# Minibinder side chains against a SnoaL-like sheet

A beta-sheet surface that mixes charged and nonpolar groups poses a chemical problem: a binder must cover the greasy patches without stripping water from polar groups that then find no partner. Here the surface belongs to a SnoaL-like domain-containing protein, and a 74-residue minibinder meets it with a helix and a strand.

Target sequence: MEVLDTYFRRYDEAGKGKEQLDELLALFSDDVMIVLNGAQKPGIQAFTQFLNTFFHVHEDIKHMWDGWMKREDGKYETNWAVCGKLSDGRVYTAEGIDIAELDDQGKIVYLENVPKNPELFQRY

Starting binder sequence: GDNDIDLEARIYPDPDDPDRPDIQIIRLEFYRKETGSLYQSYPFELSKRLYNRFEKEIFDFLESVAEDFIEEAQ

In silico complex, binder last:
């Protein structure tokens, strides 16, 4: 749970430089499964590529979440909201649900993002 | 690429919509100071629950963006 709160905080900083990106990536298993609106991106390399594209088009971002709760199946879930400023000056808000699983070492081994607007990830 | 436009920003939530009770729209709008006319409007949609939870954070972020937009237009 602490690692999952740190995930959101480090996400907001990860576009600022290689050190910040590496600090975010350090929370994840190398074999993590990332799922973005149903699209699977297996492994830390695919996630890193997504983040590089994401921060190429974002000037600023702020994540907000209402608290990670453990489900009966052992996964964690939270509602989230985000404010983003794109490189072309446009501003947006979005929301959705994140679902996560940690391995025995406390690393994120599964992270699924279910955006309320399914078009959120079409530009990536 | 601005034309030295003096703008005033307004950030406000829409009134409740009885047909969409779980939704909040927030508007970031820019008006020309000289005429009072609308220059640009950016509507944003969010669930009412998350809006009620994070209203301050959302407005703080949008106010920062508005300040940058106004400065760039001058």
């Amino acid at each position: 749970m602490e690692v999952l709160d740190t995930y959101f905080r480090r996400y907001d900083e990860a576009g600022k430089g290689k050190e910040q990106l590496d600090e975010l990536l350090a929370l994840f298993s190398d074999d993590v499964m990332i799922v973005l609106n149903g699209a699977q991106k297996p492994g830390i390399q695919a996630f890193t590529q997504f983040l590089n594209t994401f921060f190429h088009v974002h000037e600023d971002i702020k994540h907000m979440w209402d608290g990670w709760m453990k489900r009966e199946d052992g996964k964690y879930e939270t509602n989230w909201a985000v404010c983003g400023k794109l490189s072309d000056g446009r501003v947006y808000t979005a929301e959705g649900i994140d679902i996560a699983e940690l391995d025995d070492q406390g690393k994120i081994v599964y992270l699924e993002n279910v955006p309320k607007n399914p078009e959120l990830f079409q530009r990536y | 690429g601005d034309n030295d436009i003096d703008l005033e920003a307004r950030i406000y939530p829409d009134p409740d919509d009885p047909d969409r009770p779980d939704i909040q729209i927030i508007r970031l709008e820019f008006y020309r100071k000289e005429t009072g006319s609308l220059y640009q409007s950016y509507p944003f949609e969010l669930s009412k629950r998350l809006y009620n939870r994070f209203e301050k954070e959302i407005f703080d972020f949008l106010e920062s963006v508005a300040e940058d937009f106004i400065e760039e237009a001058q």

All structures and outcomes here come from computational prediction rather than from experiment. Each step makes one mutation in the binder and is compared with the best design so far.

## The helix against the sheet

The first step changes phenylalanine 61 to serine, replacing a helix side chain that rests on the target's Asp60, Lys62, Cys83 and Gly84. Predicted binding is greatly reduced. No reliable complex emerges, probably because serine is too small and polar to cover this patch.

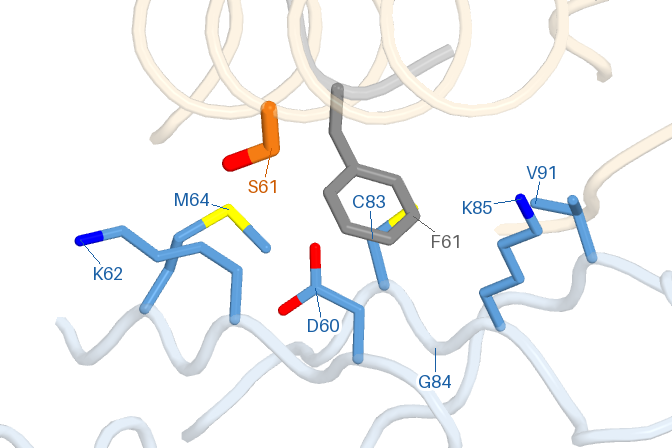
Phenylalanine 61 to serine, with the old side chain gray, the new one orange and target residues, including Asp60, Lys62, Cys83 and Gly84, blue. Each close-up shows one of several predicted models, with close polar atoms joined by dashes; only those that persist from model to model count as bonds in the text.

Phenylalanine 54 to leucine alters the helix where it meets the target's Met64, Trp65 and Asp66. The mutation is computed to be strongly unfavorable. The binder's placement becomes uncertain, suggesting that nonpolar character alone cannot substitute for the broad, flat ring.

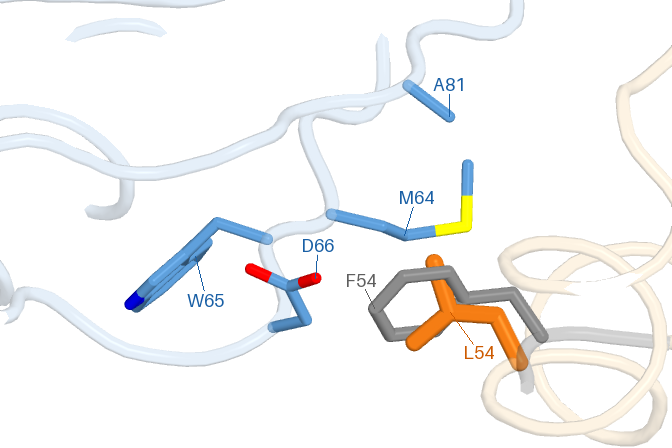
Phenylalanine 54 to leucine, beside target Met64, Trp65 and Asp66.

Arginine 53 to methionine replaces a helix residue with no lasting target contact. The variant comes out far ahead in the prediction and is carried forward. Met53 lies against target Asp66, while binder Tyr42 gains a hydrogen bond to the target's Gly89 backbone and contacts with its Arg90 and Val91. Binder Leu50 and Val65 lose target Ala81 and Val91, respectively. Methionine may help by extending the helix's packing surface.

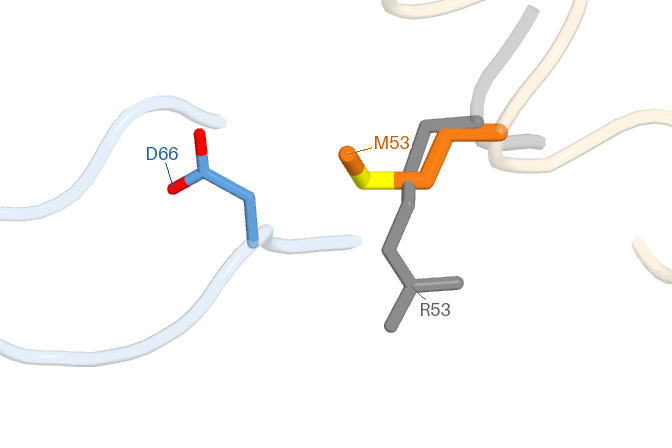
Arginine 53 to methionine, beside target Asp66.

The next step changes leucine 50 to arginine, where the helix touches target Glu95. Predicted affinity decreases. Arg50 forms a salt bridge with Glu95 and hydrogen bonds to the target's Asn79 and its Trp80 and Gly96 backbones, but binder Tyr42 loses its contacts. The new bonds may not repay the cost of partly burying a charge.

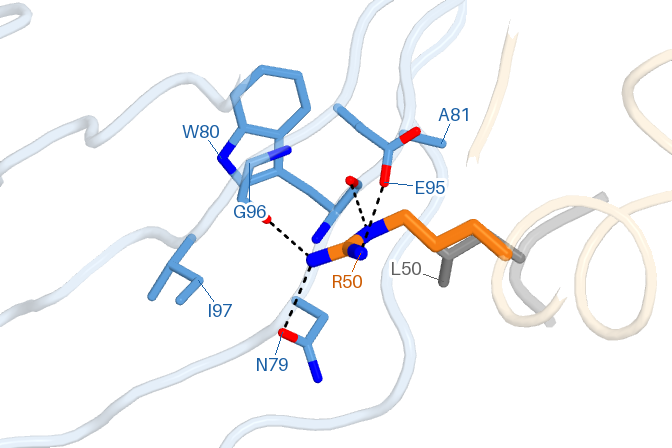
Leucine 50 to arginine, among target Asn79, Trp80, Glu95 and Gly96.

## The amino-terminal loop and the helix aromatics

Aspartate 2 to lysine reverses a charge in a loop that makes no steady contact with the target. Predicted binding is improved, and Lys2 is kept. It too stays clear of the target; elsewhere, binder Val65 regains target Val91 and binder Tyr42 disengages. These contacts do not explain the gain.

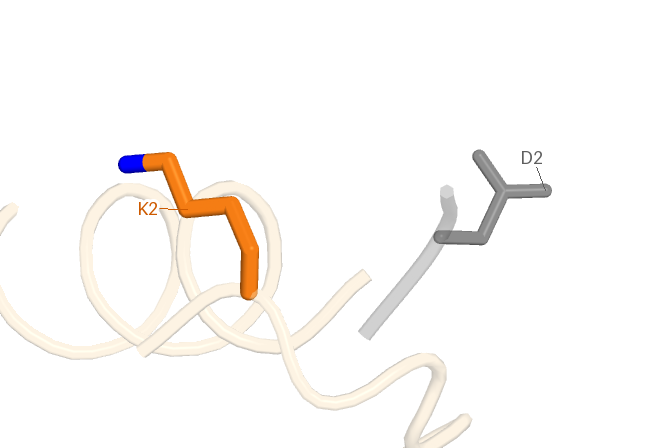
Aspartate 2 to lysine, with the old binder overlaid on the new pose and no target residue near enough to draw.

Phenylalanine 54 to tyrosine adds a hydroxyl to the ring that now sits on target Met64 and Trp65. The mutation is predicted to diminish binding sharply. Tyr54 keeps both contacts and hydrogen-bonds to the Trp65 backbone, while binder Leu50 gains target Ala81 and binder Leu46 loses target Glu95. Accommodating the hydroxyl may disturb the neighboring packing.

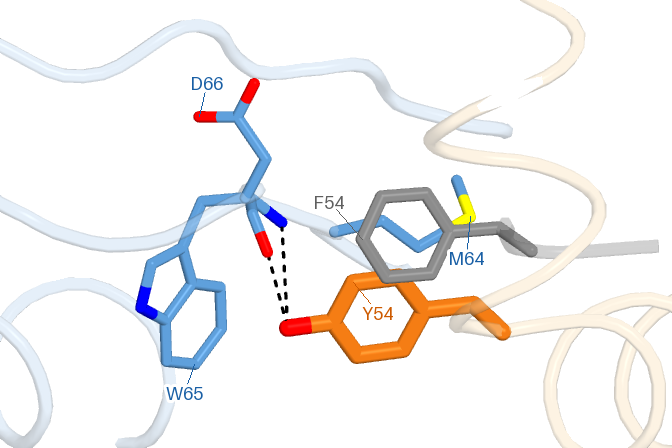
Phenylalanine 54 to tyrosine, beside target Met64, Trp65 and Asp66.

Phenylalanine 61 to glutamine puts an amide where the ring spans the target's Asp60, Ile61, Lys62, Cys83 and Gly84. The variant comes out far behind in the prediction, without a dependable bound arrangement. Although longer than serine, glutamine presumably still lacks the necessary nonpolar surface.

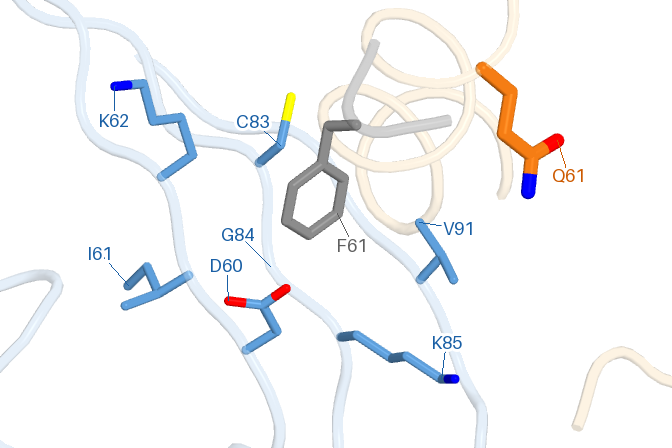
Phenylalanine 61 to glutamine, overlaid on the earlier design's pose near target Asp60, Ile61, Lys62 and Cys83.

## The third strand and the adjoining surface

Phenylalanine 44 to glutamine alters the binder's third strand where it covers target Val91, Tyr92 and Thr93. Predicted affinity decreases steeply. Gln44 retains only Tyr92, although binder Phe54 regains target Asp66. A polar amide seems poorly matched to the methyl groups of valine and threonine.

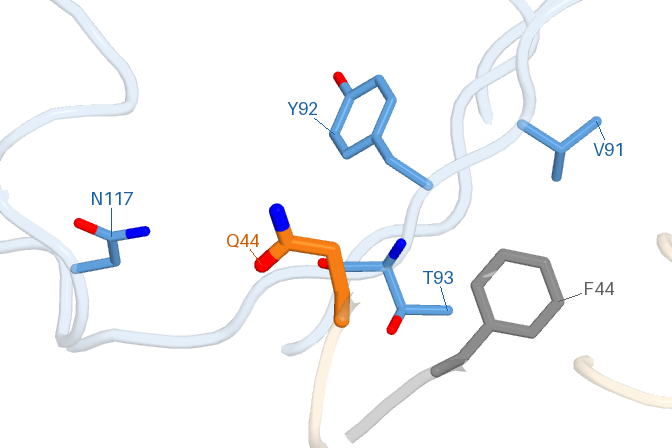
Phenylalanine 44 to glutamine, beside target Val91, Tyr92 and Thr93.

Phenylalanine 44 to leucine sets a smaller hydrocarbon against the same target residues. The mutation is computed to be favorable and joins the best design so far. Leu44 preserves the ring's contacts, binder Leu28 reaches target Val91, and binder Tyr42 returns to target Gly89 and Arg90. Binder Val65 loses Val91, and binder Asp68 loses its salt bridge to target Lys85. Leucine plausibly maintains nonpolar cover while letting neighboring side chains settle closer.

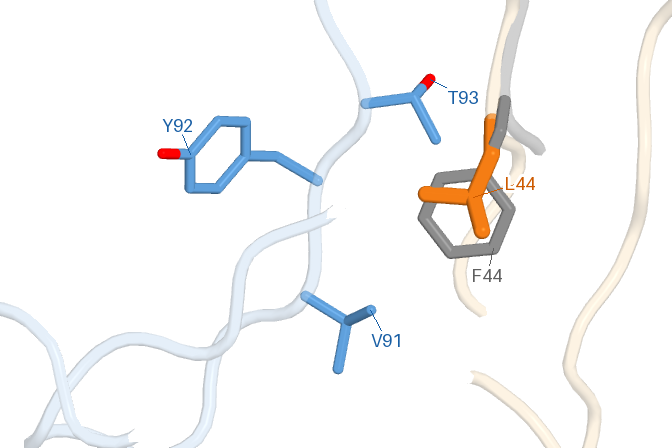
Phenylalanine 44 to leucine, beside target Val91, Tyr92 and Thr93.

Leucine 50 to glutamine revisits the helix contact with target Glu95. Predicted binding is greatly reduced. Gln50 still touches Glu95 and hydrogen-bonds to the target's Trp80 backbone; binder Phe54 gains target Ala81, while binder Leu28 loses target Val91. As with arginine, removing water from a polar group may cost more than its bonding returns.

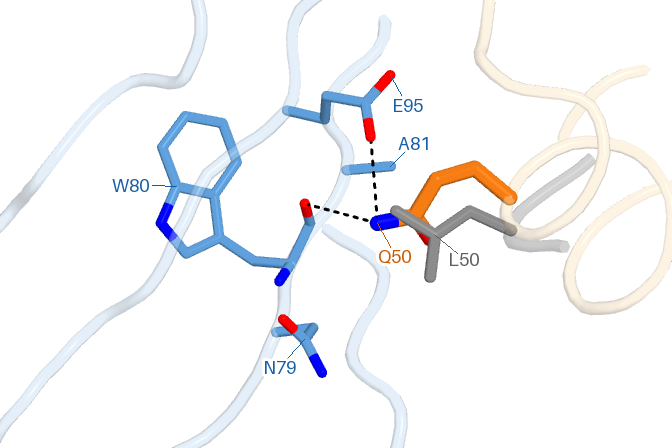
Leucine 50 to glutamine, among target Asn79, Trp80, Ala81 and Glu95.

Phenylalanine 61 to glutamate replaces the ring covering target Asp60 through Lys62, Cys83 and Gly84 with an acid. This is computed to be highly unfavorable, and no trustworthy pose results. Lost packing is a likely cause, perhaps compounded by repulsion from Asp60.

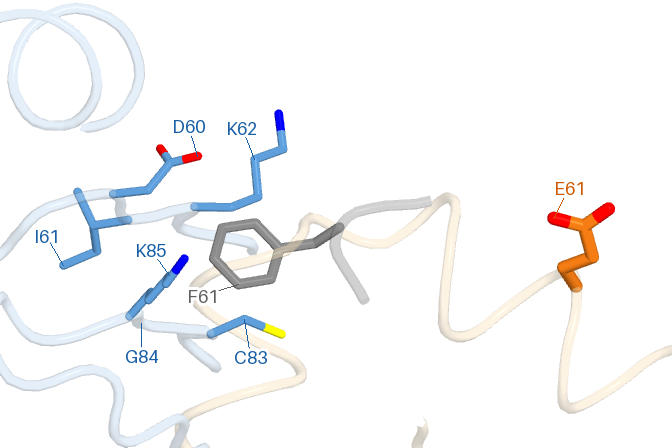
Phenylalanine 61 to glutamate, overlaid on the earlier design's pose near target Asp60, Lys62, Cys83 and Gly84.

Leucine 28 to methionine changes a second-strand residue that touches target Val91. The variant falls far behind in the prediction. Met28 holds no steady contact, binder Leu44 loses Val91, and binder Tyr42 leaves target Gly89 and Arg90, although binder Glu45 gains a hydrogen bond to target Asn117. Leucine's branched shape may brace this cluster better than flexible methionine does.

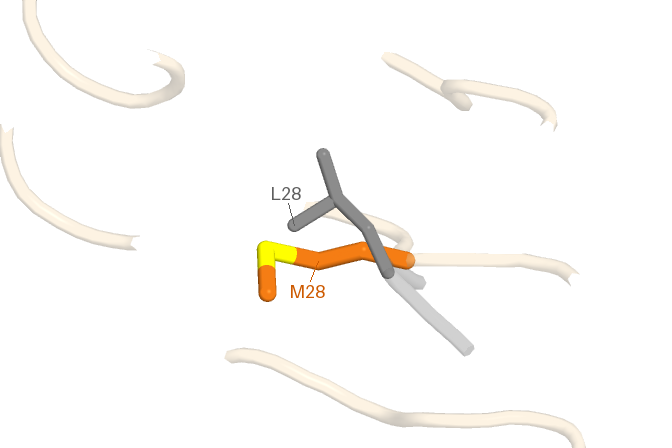
Leucine 28 to methionine, with the old binder overlaid on the new pose and no target residue near enough to draw.

Tyrosine 42 to phenylalanine removes the hydroxyl from a third-strand residue that hydrogen-bonds to the target's Gly89 backbone and lies against its Arg90 and Val91. Predicted binding is essentially unchanged, and tyrosine stays. Phe42 keeps the packing without the hydrogen bond, suggesting that this bond adds little.

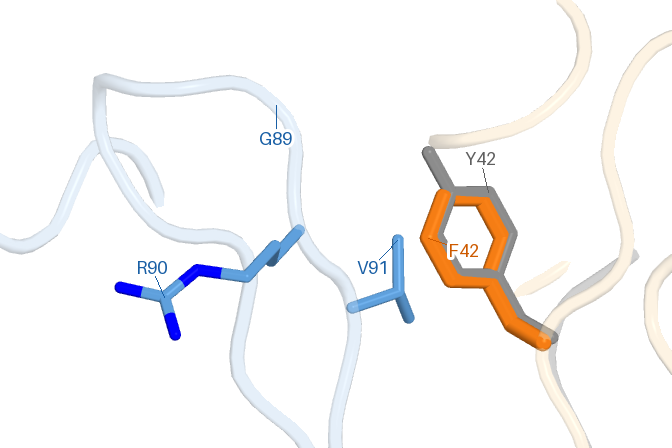
Tyrosine 42 to phenylalanine, beside target Gly89, Arg90 and Val91.

## The helix and its junction with the strand

Phenylalanine 61 to isoleucine exchanges the ring over target Asp60 through Lys62, Cys83 and Gly84 for a branched hydrocarbon. Predicted affinity decreases sharply. The binder cannot be placed with confidence, which suggests that shape matters here as well as hydrophobicity.

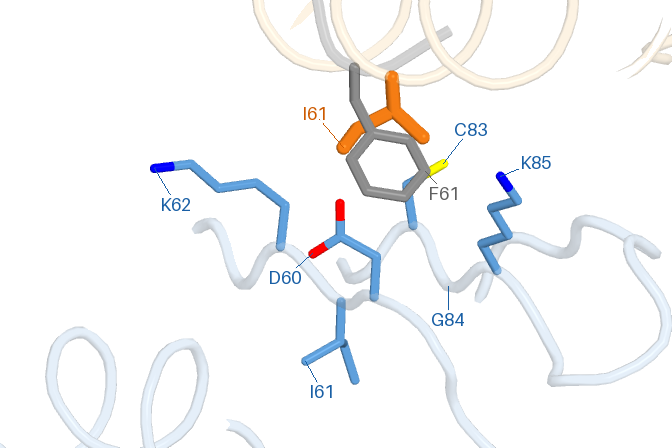
Phenylalanine 61 to isoleucine, near target Asp60, Lys62, Cys83 and Gly84.

Phenylalanine 61 to valine offers that same target patch a shorter side chain. The mutation is predicted to diminish binding greatly, again leaving the complex uncertain. Valine probably cannot span both target strands, and branching next to the backbone generally suits helices poorly.

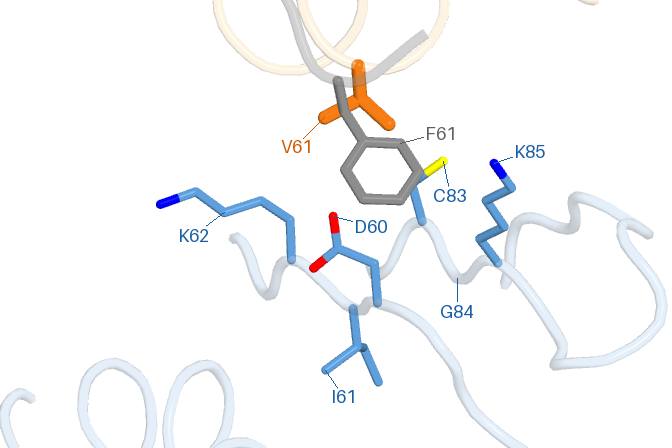
Phenylalanine 61 to valine, near target Asp60, Lys62, Cys83 and Gly84.

Serine 47 to arginine alters the end of the third strand, where serine hydrogen-bonds to target Glu95 through both backbone and side chain. The variant comes out far behind in the prediction. No convincing pose appears despite the complementary charge, perhaps because arginine's bulk disrupts the close approach of the strands.

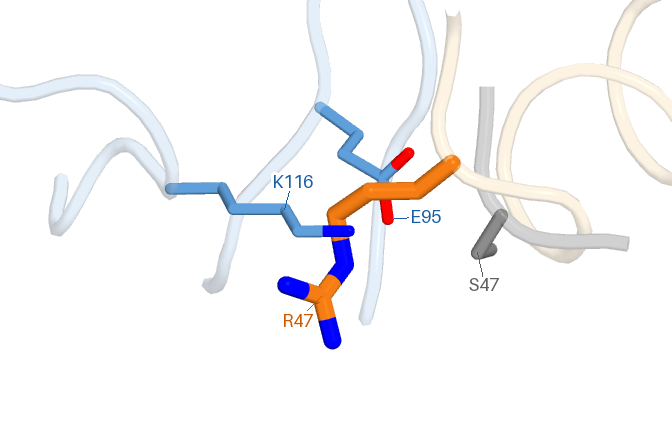
Serine 47 to arginine, overlaid on the earlier design's pose near target Glu95 and Lys116.

Leucine 62 to tyrosine enlarges a helix residue that only grazes target Val91. Predicted binding is severely reduced, and the binder's position is poorly defined. So slight a contact does not explain the loss, though tyrosine might crowd the binder's own core.

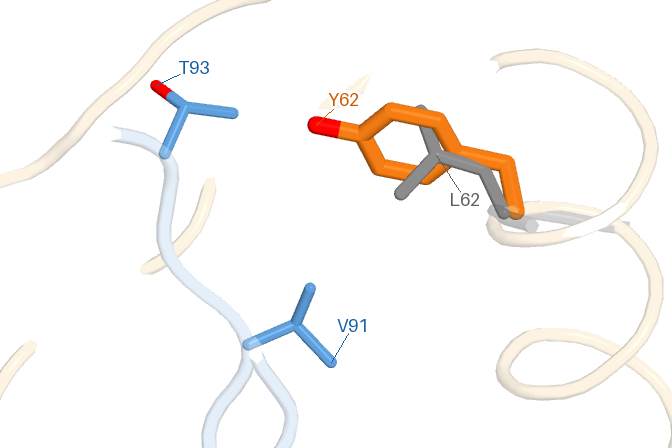
Leucine 62 to tyrosine, near target Val91 and Thr93.

Glutamate 72 to aspartate shortens a helix side chain lying near the like charge of target Glu59. Predicted binding is about the same, so glutamate remains. Asp72 has no persistent target contact, implying that any repulsion relieved is minor.

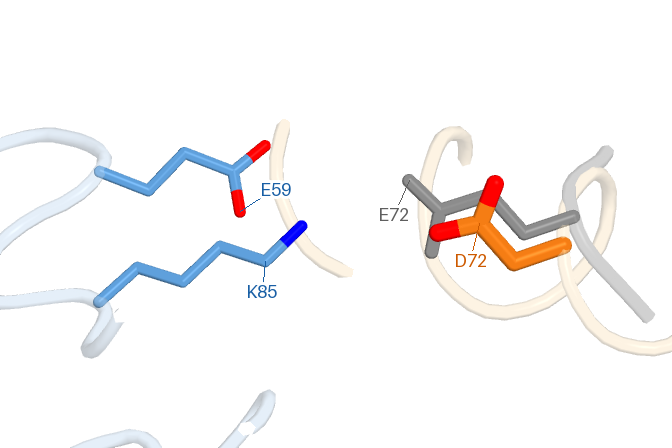
Glutamate 72 to aspartate, with target Glu59 and Lys85.

## The whole interface

The best design overall combines aspartate 2 to lysine, phenylalanine 44 to leucine and arginine 53 to methionine. It comes out far ahead of the start in the prediction, with a confidently modelled interface.

Final binder sequence: GKNDIDLEARIYPDPDDPDRPDIQIIRLEFYRKETGSLYQSYPLELSKRLYNMFEKEIFDFLESVAEDFIEEAQ

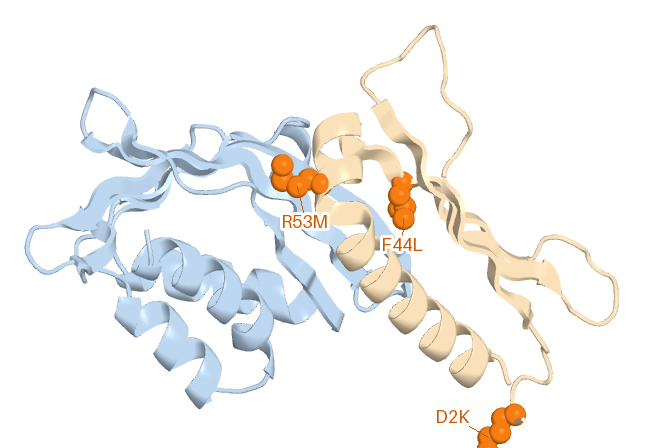
The final complex, with the target pale blue, the binder pale orange and side chains that differ from the start as orange spheres.

On the binder's helix, the predictions favor phenylalanine at position 61, over target Asp60 through Lys62, Cys83 and Gly84, and at position 54, over target Met64 and Trp65. They also prefer nonpolar side chains beside the target's acids: Leu50 against target Glu95 and Met53 against target Asp66.

On the binder's strands, they favor branched hydrocarbons, Leu28 and Leu44, around target Val91, and small, hydrogen-bonding Ser47 at target Glu95. Backbone hydrogen bonds from binder Glu45 and Ser47 join the third strand to the target, and either tyrosine or phenylalanine serves at binder position 42.

The predictions argue against smaller or more polar replacements for the helix phenylalanines, polar side chains at binder positions 44 and 50, methionine at 28, and bulky substitutions at 47 and 62. On this sheet, they generally favor well-fitted nonpolar packing over added hydrogen bonds or salt bridges.